# Side-chain requirements for an antibody Fv against a Microviridae nonstructural protein

A site that mixes exposed hydrocarbon with charges and free backbone groups poses a chemical problem: a binder must cover the nonpolar surface without leaving polar atoms buried and unpaired. The target here, a nonstructural protein from unclassified Microviridae, presents such a site, with a valine-bearing loop and a phenylalanine-rich patch accompanied by aspartate and arginine.

Target sequence: MALLVFSVHDTKVGAYANPFFVRTRGEAVRSFSDACQDDSLPFKRHPGDYVLYLVGSWDETSGRIVGRETGPERVLGADEL

Starting Fv: VH: EVQLVQSGAEVKKPGASVKVSCKASGYTFTDYFIHWVRQAPGQGLEWIGGINLEDDKTFYRRKFQGRVTMTADTSTSTVYMELSSLRSEDTAVYYCARTTEYSKYVLAYWGQGTLVTVSS VL: DVQVTQSPSSLSASVGDRVTITCRSSQSIKYPLLSITVSWYLHKPGKAPQLLIYEASNRASGVPDRFSGSGSGTDFTLTISSLQPEDFATYYCQQSILFELTFGQGTKVEIK

The predicted pose of the binder on its target:
């Protein structure tokens, strides 16, 4: 079984946050979209600073984390919501 | 050996500014974040903000946004934190701290602290 | 804002006692992208804070094995299996939201 690996890039900090693992792209987008509507979180205050990226996959059978050959794929900015 | 050495204690009046230095040694200065944390008398630890030394980008707790500025001088491996418009409640010991190699938010190495006293 | 709450606020104990401190996050499991963990610090007056535990259960370098951490989701625990004289201090848990840090209010461990 493989999971997709995502991270939020914080352009104000210049770094990727801790990765998270979900079964589908849709799960990642839903989680990110819901977080961006939460006033207690930083995404809503500065939406131009936060971008969801697909960074790779996790293969539970082999125990391998595999990055993308072309690097992180931009999925969705907080400012697009 | 990783060391963070901070500047000495400061006494300031309300409305003034203070600039605390944190000189790093024993590692590659630009590979890590430096965070600043303070403790007021009788209070717990309070995060102020941090700086990504690879690109000099800064990020501050909202409470301090507009009053705090963090800068770095790579040639001297020194980070600075300046806090302006000081109030009596800013009296605290201010710490710089370096992250681990595995995390940008776990604080493995700490400076000795700098007491800033704000009194009229 | 995400809250991090420690319990108890203070406790009294004797050398050799087993001590347990808890830390609860208000929002750590609400969003998969925020599945973050805690670090634990020891702090004595006049001294710099010291990292004890990171990622809930990993002991930092040089930290005695009487210190252990556990927990996941919203609830985390620091345990000192046999309290030593040098362990009387204030203990803090800490979480992060992305790169913004939040400390618990602290737990003061005092000599009985």
């Amino acid at each position: 079984m493989a999971l997709l690996v995502f991270s939020v890039h914080d352009t104000k900090v210049g770094a990727y946050a801790n990765p998270f693992f979900v079964r589908t792209r849709g799960e990642a987008v839903r989680s990110f979209s819901d977080a961006c509507q939460d006033d207690s979180l930083p995404f809503k205050r500065h939406p131009g600073d936060y971008v969801l990226y697909l960074v790779g996959s996790w293969d539970e059978t082999s125990g391998r984390i595999v990055g993308r050959e072309t690097g992180p794929e931009r999925v969705l900015g907080a400012d697009e919501l | 050996e990783v060391q963070l050495v901070q500047s000495g204690a400061e006494v300031k009046k309300p409305g003034a500014s203070v600039k605390v230095s944190c000189k790093a040694s024993g590692y590659t200065f630009t590979d890590y974040f430096i965070h600043w944390v303070r403790q007021a008398p009788g209070q717990g630890l309070e995060w102020i903000g941090g700086i990504n030394l690879e690109d000099d980008k800064t990020f501050y707790r909202r409470k301090f946004q507009g009053r705090v500025t963090m800068t770095a001088d790579t040639s001297t491996s020194t980070v600075y934190m300046e806090l302006s418009s000081l109030r009596s409640e800013d009296t605290a010991v201010y710490y710089c701290a370096r992250t681990t190699e595995y995390s940008k938010y776990v604080l493995a190495y700490w400076g000795q602290g700098t007491l800033v006293t704000v009194s009229s | 804002d995400v809250q991090v709450t420690q319990s108890p606020s203070s406790l009294s104990a004797s050398v050799g006692d087993r001590v347990t401190i808890t830390c609860r996050s208000s929002q750590s499991i609400k969003y998969p992208l925020l599945s973050i963990t805690v670090s634990w610090y020891l702090h004595k007056p006049g001294k710099a804070p010291q990292l004890l535990i990171y990622e809930a259960s990993n002991r930092a370098s040089g930290v005695p094995d009487r210190f252990s951490g556990s927990g996941s989701g919203t609830d985390f625990t620091l345990t000192i299996s046999s309290l030593q004289p040098e362990d009387f201090a204030t203990y803090y848990c800490q979480q992060s939201i992305l790169f913004e840090l939040t400390f618990g209010q602290g737990t003061k461990v005092e000599i009985k």

Numbering is sequential along each chain. Binder residues are labelled VH or VL, and unlabelled residues belong to the target. All structures, and all judgements of whether binding rises, falls or holds, are computed rather than measured. Each step mutates the working design, the best variant so far, and is compared with it.

## 1. VH F59Y and VL E100D

The double mutant VH F59Y with VL E100D is classified, by prediction, as strongly affinity-reducing. In the working design, VH Phe59 of CDR-H2 rests against the target's loop residue Val13, and VL Glu100 of CDR-L3 forms a salt bridge with Arg45. An added hydroxyl may disturb the nonpolar contact, and a shorter acid may reach the arginine poorly. The mutant has no reliable model, and neither change can be singled out.

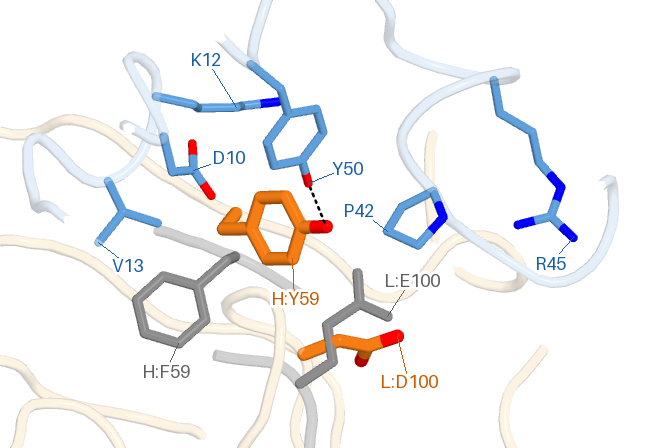
VH F59Y and VL E100D, with old side chains gray, new ones orange, and target residues including Val13 and Arg45 blue. Dashes in these pictures mark polar contacts in a single prediction; the discussion ignores those that don't recur across predictions.

## 2. VL E100V

The predicted outcome of VL E100V for engagement of the target is a loss. Valine is short and uncharged, so it cannot replace the carboxylate that pairs with Arg45. Losing the acid may also expose repulsion between that arginine and nearby VH Arg62, although no dependable structure is available to confirm this.

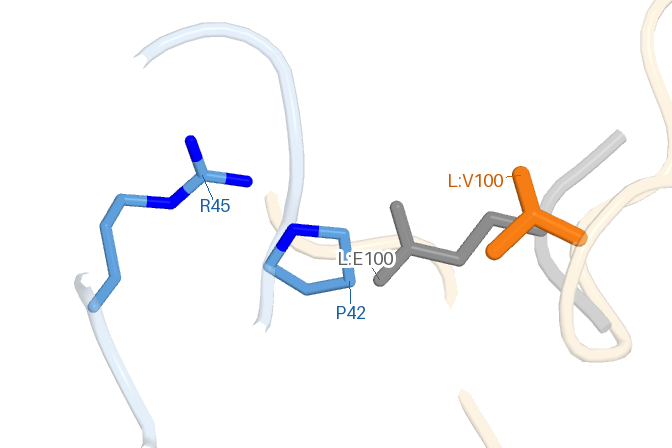
VL E100V beside target Pro42 and Arg45.

## 3. VL L98P

When VL L98P is introduced, the complex is predicted to be far weaker. VL Leu98, in CDR-L3, lies against the aromatic rings of Phe43 and Tyr50. The mutant cannot be placed with confidence, but proline plausibly does double harm, withdrawing hydrophobic bulk and constraining the backbone of a loop that carries other contacts.

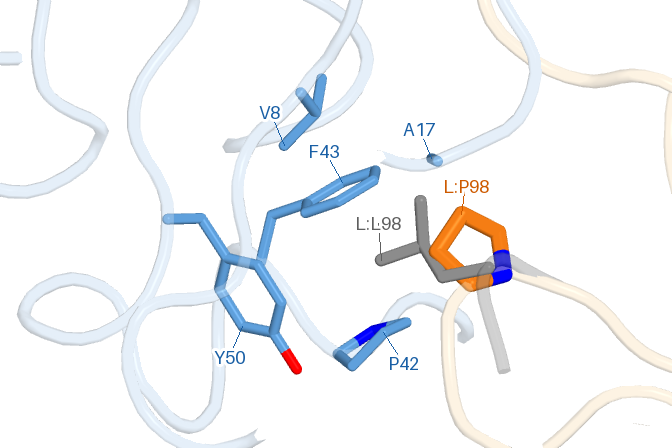
VL L98P among target residues including Pro42, Phe43 and Tyr50.

## 4. VH F33Y and VL E100M

Together, VH F33Y and VL E100M greatly weaken predicted binding. VH Phe33 of CDR-H1 helps cover Val13, where a hydroxyl could be awkward, while methionine at VL position 100 offers length but no charge for Arg45. The bound arrangement is uncertain, and the loss cannot be divided between the mutations.

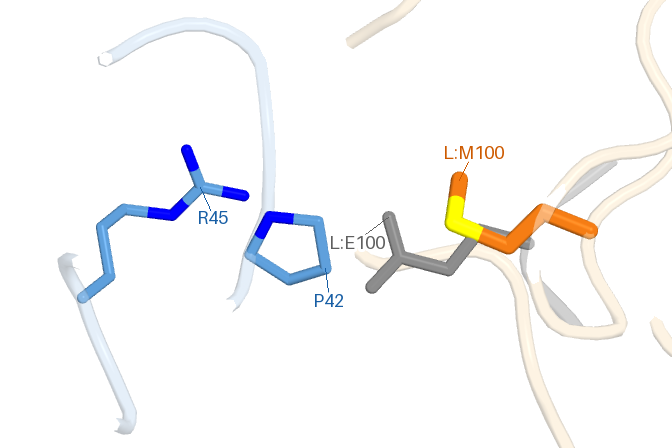
VL E100M with target Pro42 and Arg45.

## 5. VH K57W

The mutant VH K57W falls in the strongly affinity-reducing class, as computed. VH Lys57, in CDR-H2, runs along Lys12 and Val13 and hydrogen bonds to the backbone of Thr11. A slender, flexible chain with a polar tip suits both roles. A rigid indole probably cannot follow the same path, though its position is unresolved.

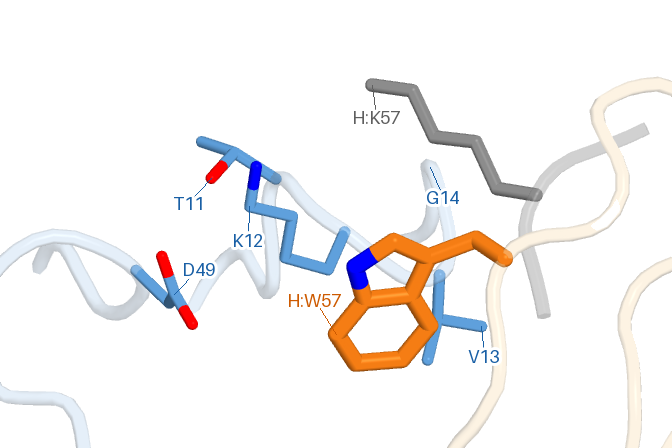
VH K57W near target Thr11, Lys12, Val13 and Gly14.

## 6. VH Y105F

For VH Y105F, the expected outcome is a large loss of engagement. VH Tyr105 of CDR-H3 both leans on Asn18 and hydrogen bonds to it. Phenylalanine keeps the ring without its hydroxyl. In the absence of a trustworthy model, one inference is that a bulky, wholly nonpolar group makes a poor neighbour for this amide.

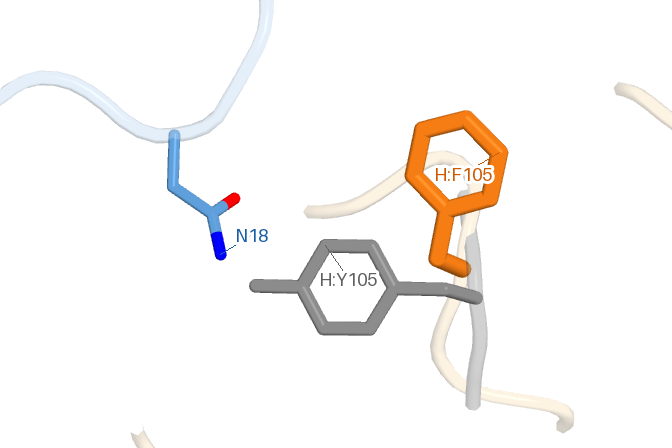
VH Y105F beside target Asn18.

## 7. VH N52V

With VH N52V introduced, the complex is computed to be weaker. VH Asn52, in CDR-H2, hydrogen bonds to the backbone of Val13. A valine side chain cannot do so and may leave that backbone group unpaired, a chemical argument that the mutant's uncertain geometry cannot check.

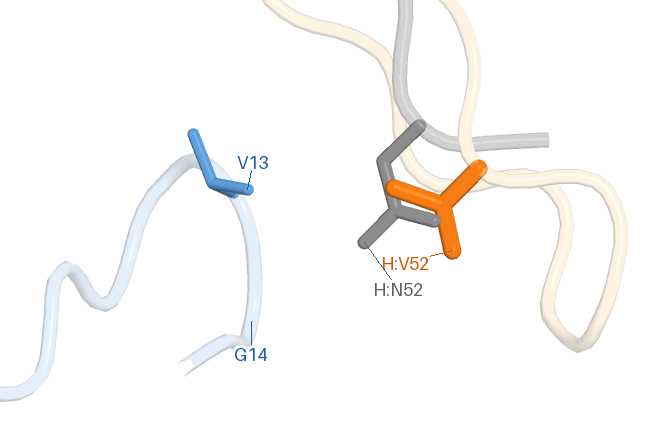
VH N52V with target Val13 and Gly14.

## 8. VH F59M

VH F59M in the binder weakens predicted binding to the target. Methionine remains nonpolar, so hydrophobicity alone seems insufficient beside Val13. No convincing bound structure emerges, but the flat, rigid face of phenylalanine may cover the valine better than a flexible chain does.

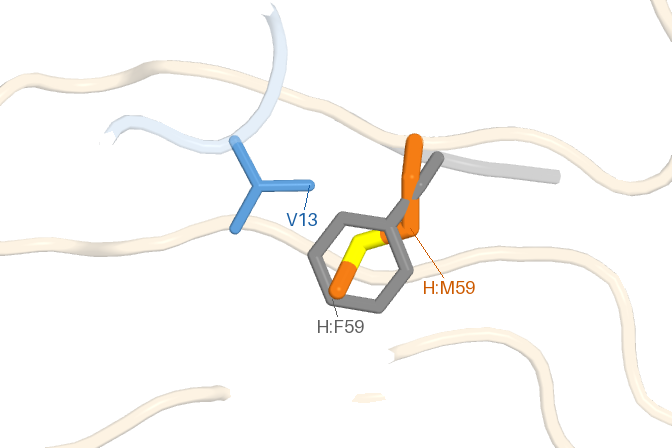
VH F59M beside target Val13.

## 9. VL I97L

The mutant VL I97L is predicted to be affinity-enhancing and becomes the working design. This CDR-L3 position meets Pro42 both before and after. Elsewhere, VH Arg62 loses contact with Arg45, VL Pro32 leaves Ser31, and VL Gln27 gives up its hydrogen bond to Ser40. The contacts therefore do not explain the gain, though moving the side-chain branch away from the backbone may ease the fit against the proline.

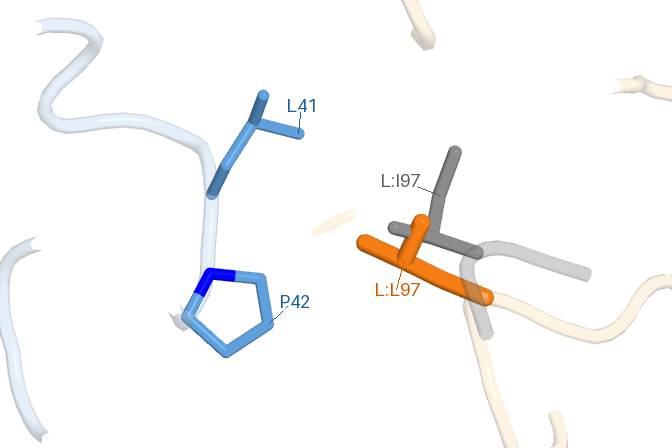
VL I97L with target Leu41 and Pro42.

## 10. VH F59I

The computed outcome of VH F59I is a loss of engagement, and the working design keeps its phenylalanine. The variant yields no reliable complex. Like methionine, isoleucine offers Val13 a nonpolar surface without a ring, which supports the inference that shape matters at this contact.

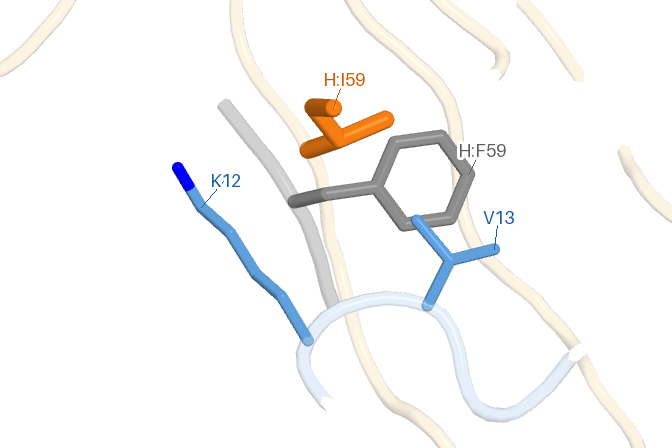
VH F59I near target Lys12 and Val13.

## 11. VH Y105N and VL I29D

When VH Y105N and VL I29D are introduced, the modelled complex is tighter, and both are carried forward. VH Asn105 gives up the tyrosine's hydrogen bond to Asn18 and makes no persistent target contact. VL position 29, in CDR-L1, has none before or after.

The contacts do not account for the improvement, and neither mutation can take the credit alone. The bond to Asn18 is evidently dispensable in this combination, so the penalty in step 6 may reflect the nonpolar ring left behind.

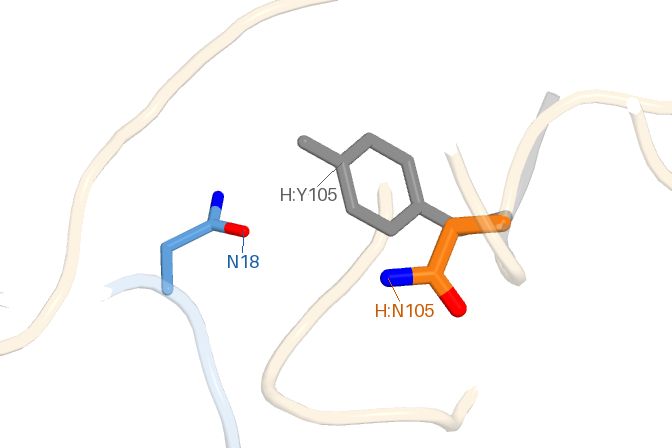
VH Y105N with target Asn18.

## 12. VH D55A and VL T37E

VH D55A with VL T37E leaves predicted binding about as it is, and the pair is not adopted. VH position 55, in CDR-H2, only grazes Val13 and Gly14 with either side chain. VL Glu37, in CDR-L1, brushes Asn18 where threonine has no lasting contact, and VL Leu97 loses a contact with Leu41. Both mutated positions appear peripheral, although opposing effects could cancel.

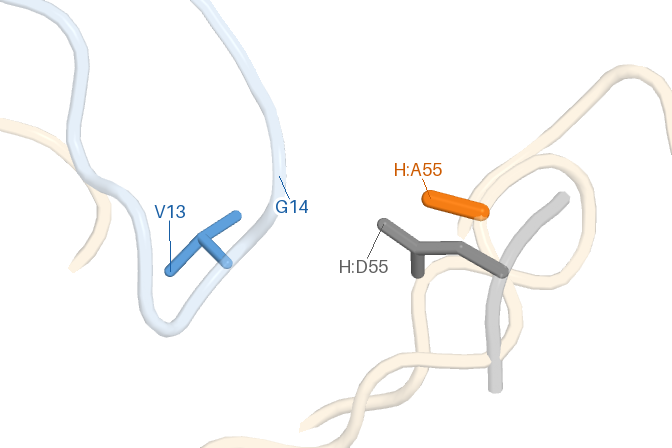
VH D55A near target Val13 and Gly14.

## 13. VH N52Y and VH D55F

The double mutant VH N52Y with VH D55F is computed to be strongly affinity-reducing. The hydrogen bonds from VH Asn52 to the backbone of Val13 and Gly14 disappear, and neither new ring settles on the target. VH Phe33 also leaves Val13, and VH Lys57 releases Thr11 and Lys12. New hydrogen bonds, from VH Arg62 to His46 and VH Lys104 to Asn18, do not compensate. The added bulk probably displaces the target loop from its close fit with VH.

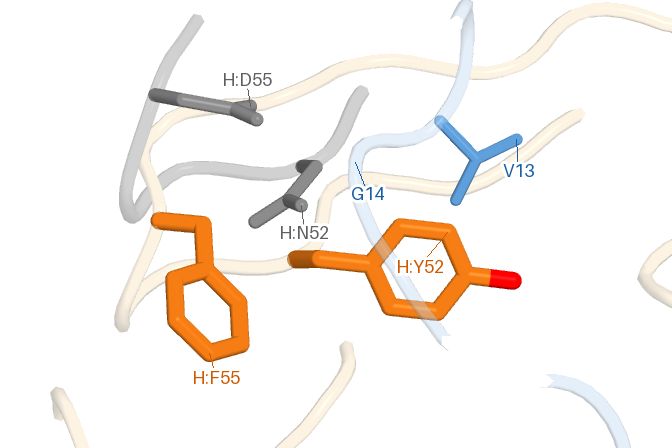
VH N52Y and VH D55F with target Val13 and Gly14.

## 14. VH F59L and VL L34I

For VH F59L combined with VL L34I, the predicted outcome is reduced engagement. VH Leu59 still meets Val13 but lacks the contact with Lys12 that phenylalanine makes in the working design. VL Ile34, in CDR-L1, retains the leucine's partners, Leu41 and Phe43. Earlier results make the missing ring the likelier cause, but a cost from the VL mutation cannot be excluded.

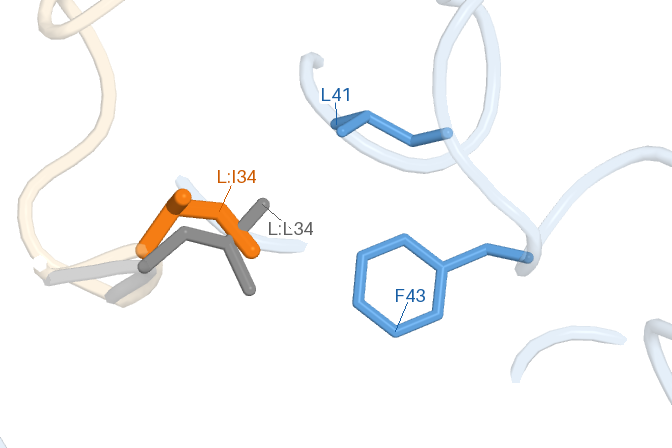
VL L34I beside target Leu41 and Phe43.

## 15. VH T58S

When VH T58S is introduced, the complex is expected to be tighter, and serine enters the working design. Either residue at this CDR-H2 position makes only glancing contact with Lys12, so direct interactions offer no explanation. Removing a methyl group might let the flanking VH Lys57 and VH Phe59 settle more easily.

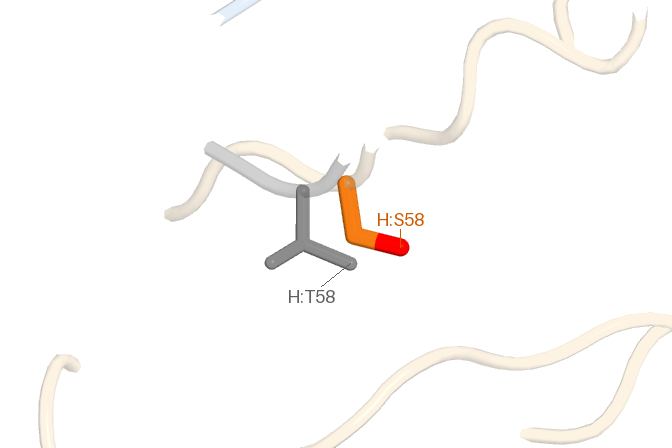
Close-up of VH T58S, with no target residue near enough to be drawn.

## 16. VL Y31G and VL L34F

VL Y31G and VL L34F, both in CDR-L1, weaken modelled binding and are not retained. VL Tyr31 lies across Asp34, Ala35, Asp38 and Leu41 and hydrogen bonds to Asp38, all of which glycine forfeits. VL Phe34 keeps Leu41 but trades Phe43 for Ala35. VL Pro32 gains Phe20 and Val22 while VL Leu33 loses Phe32 and Ala35, suggesting a shift of the loop to which either mutation may contribute.

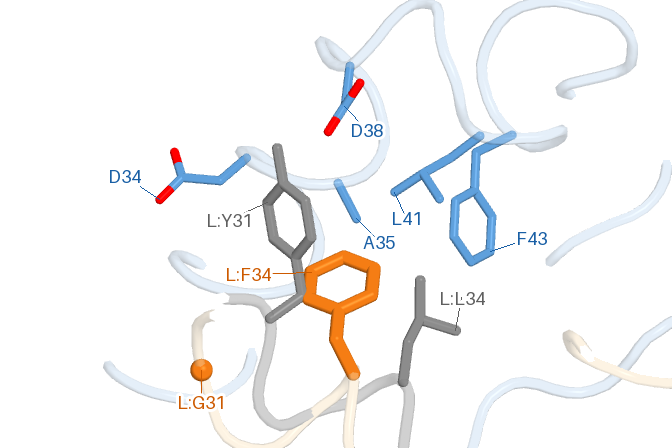
VL Y31G and VL L34F with target Asp34, Ala35, Asp38, Leu41 and Phe43.

## The final design and what the site favors

The best design of the series carries VH T58S, VH Y105N, VL I29D and VL I97L. Its predicted binding is far better than that of the starting Fv, and its interface is modelled with moderate confidence.

Final Fv: VH: EVQLVQSGAEVKKPGASVKVSCKASGYTFTDYFIHWVRQAPGQGLEWIGGINLEDDKSFYRRKFQGRVTMTADTSTSTVYMELSSLRSEDTAVYYCARTTEYSKNVLAYWGQGTLVTVSS VL: DVQVTQSPSSLSASVGDRVTITCRSSQSDKYPLLSITVSWYLHKPGKAPQLLIYEASNRASGVPDRFSGSGSGTDFTLTISSLQPEDFATYYCQQSLLFELTFGQGTKVEIK

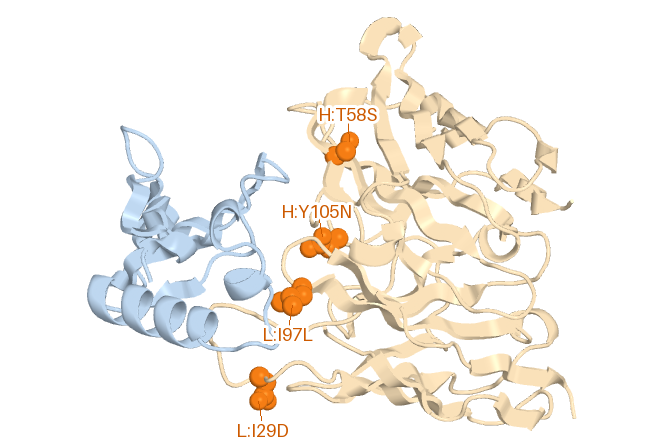
The whole final complex, with the target pale blue, the binder pale orange, and side chains that differ from the start as orange spheres.

At the target's Thr11 to Gly14 loop, the predictions favor nonpolar cover combined with backbone hydrogen bonding. VH Phe33 and VH Phe59 cover Val13, while compact VH Asn52 and flexible VH Lys57 bond to the main chain. Serine is preferred to threonine at VH position 58.

Across the hydrophobic patch, they favor leucines at VL positions 97 and 98, against Leu41, Pro42, Phe43 and Tyr50, supported by VL Leu34 and by VL Tyr31, which also bonds to Asp38. VL Leu33 and VL Phe99 make broad contacts, though alternatives there are untested. An acid near Arg45 also appears useful: every variant replacing VL Glu100 fares worse, although VL Asp1 supplies the salt bridge in the final model.

The predictions disfavor large rings in place of the polar CDR-H2 residues, non-aromatic substitutes for VH Phe59, proline at VL position 98, and nonpolar replacements for hydrogen-bonding groups, such as valine at VH position 52 or phenylalanine at VH position 105.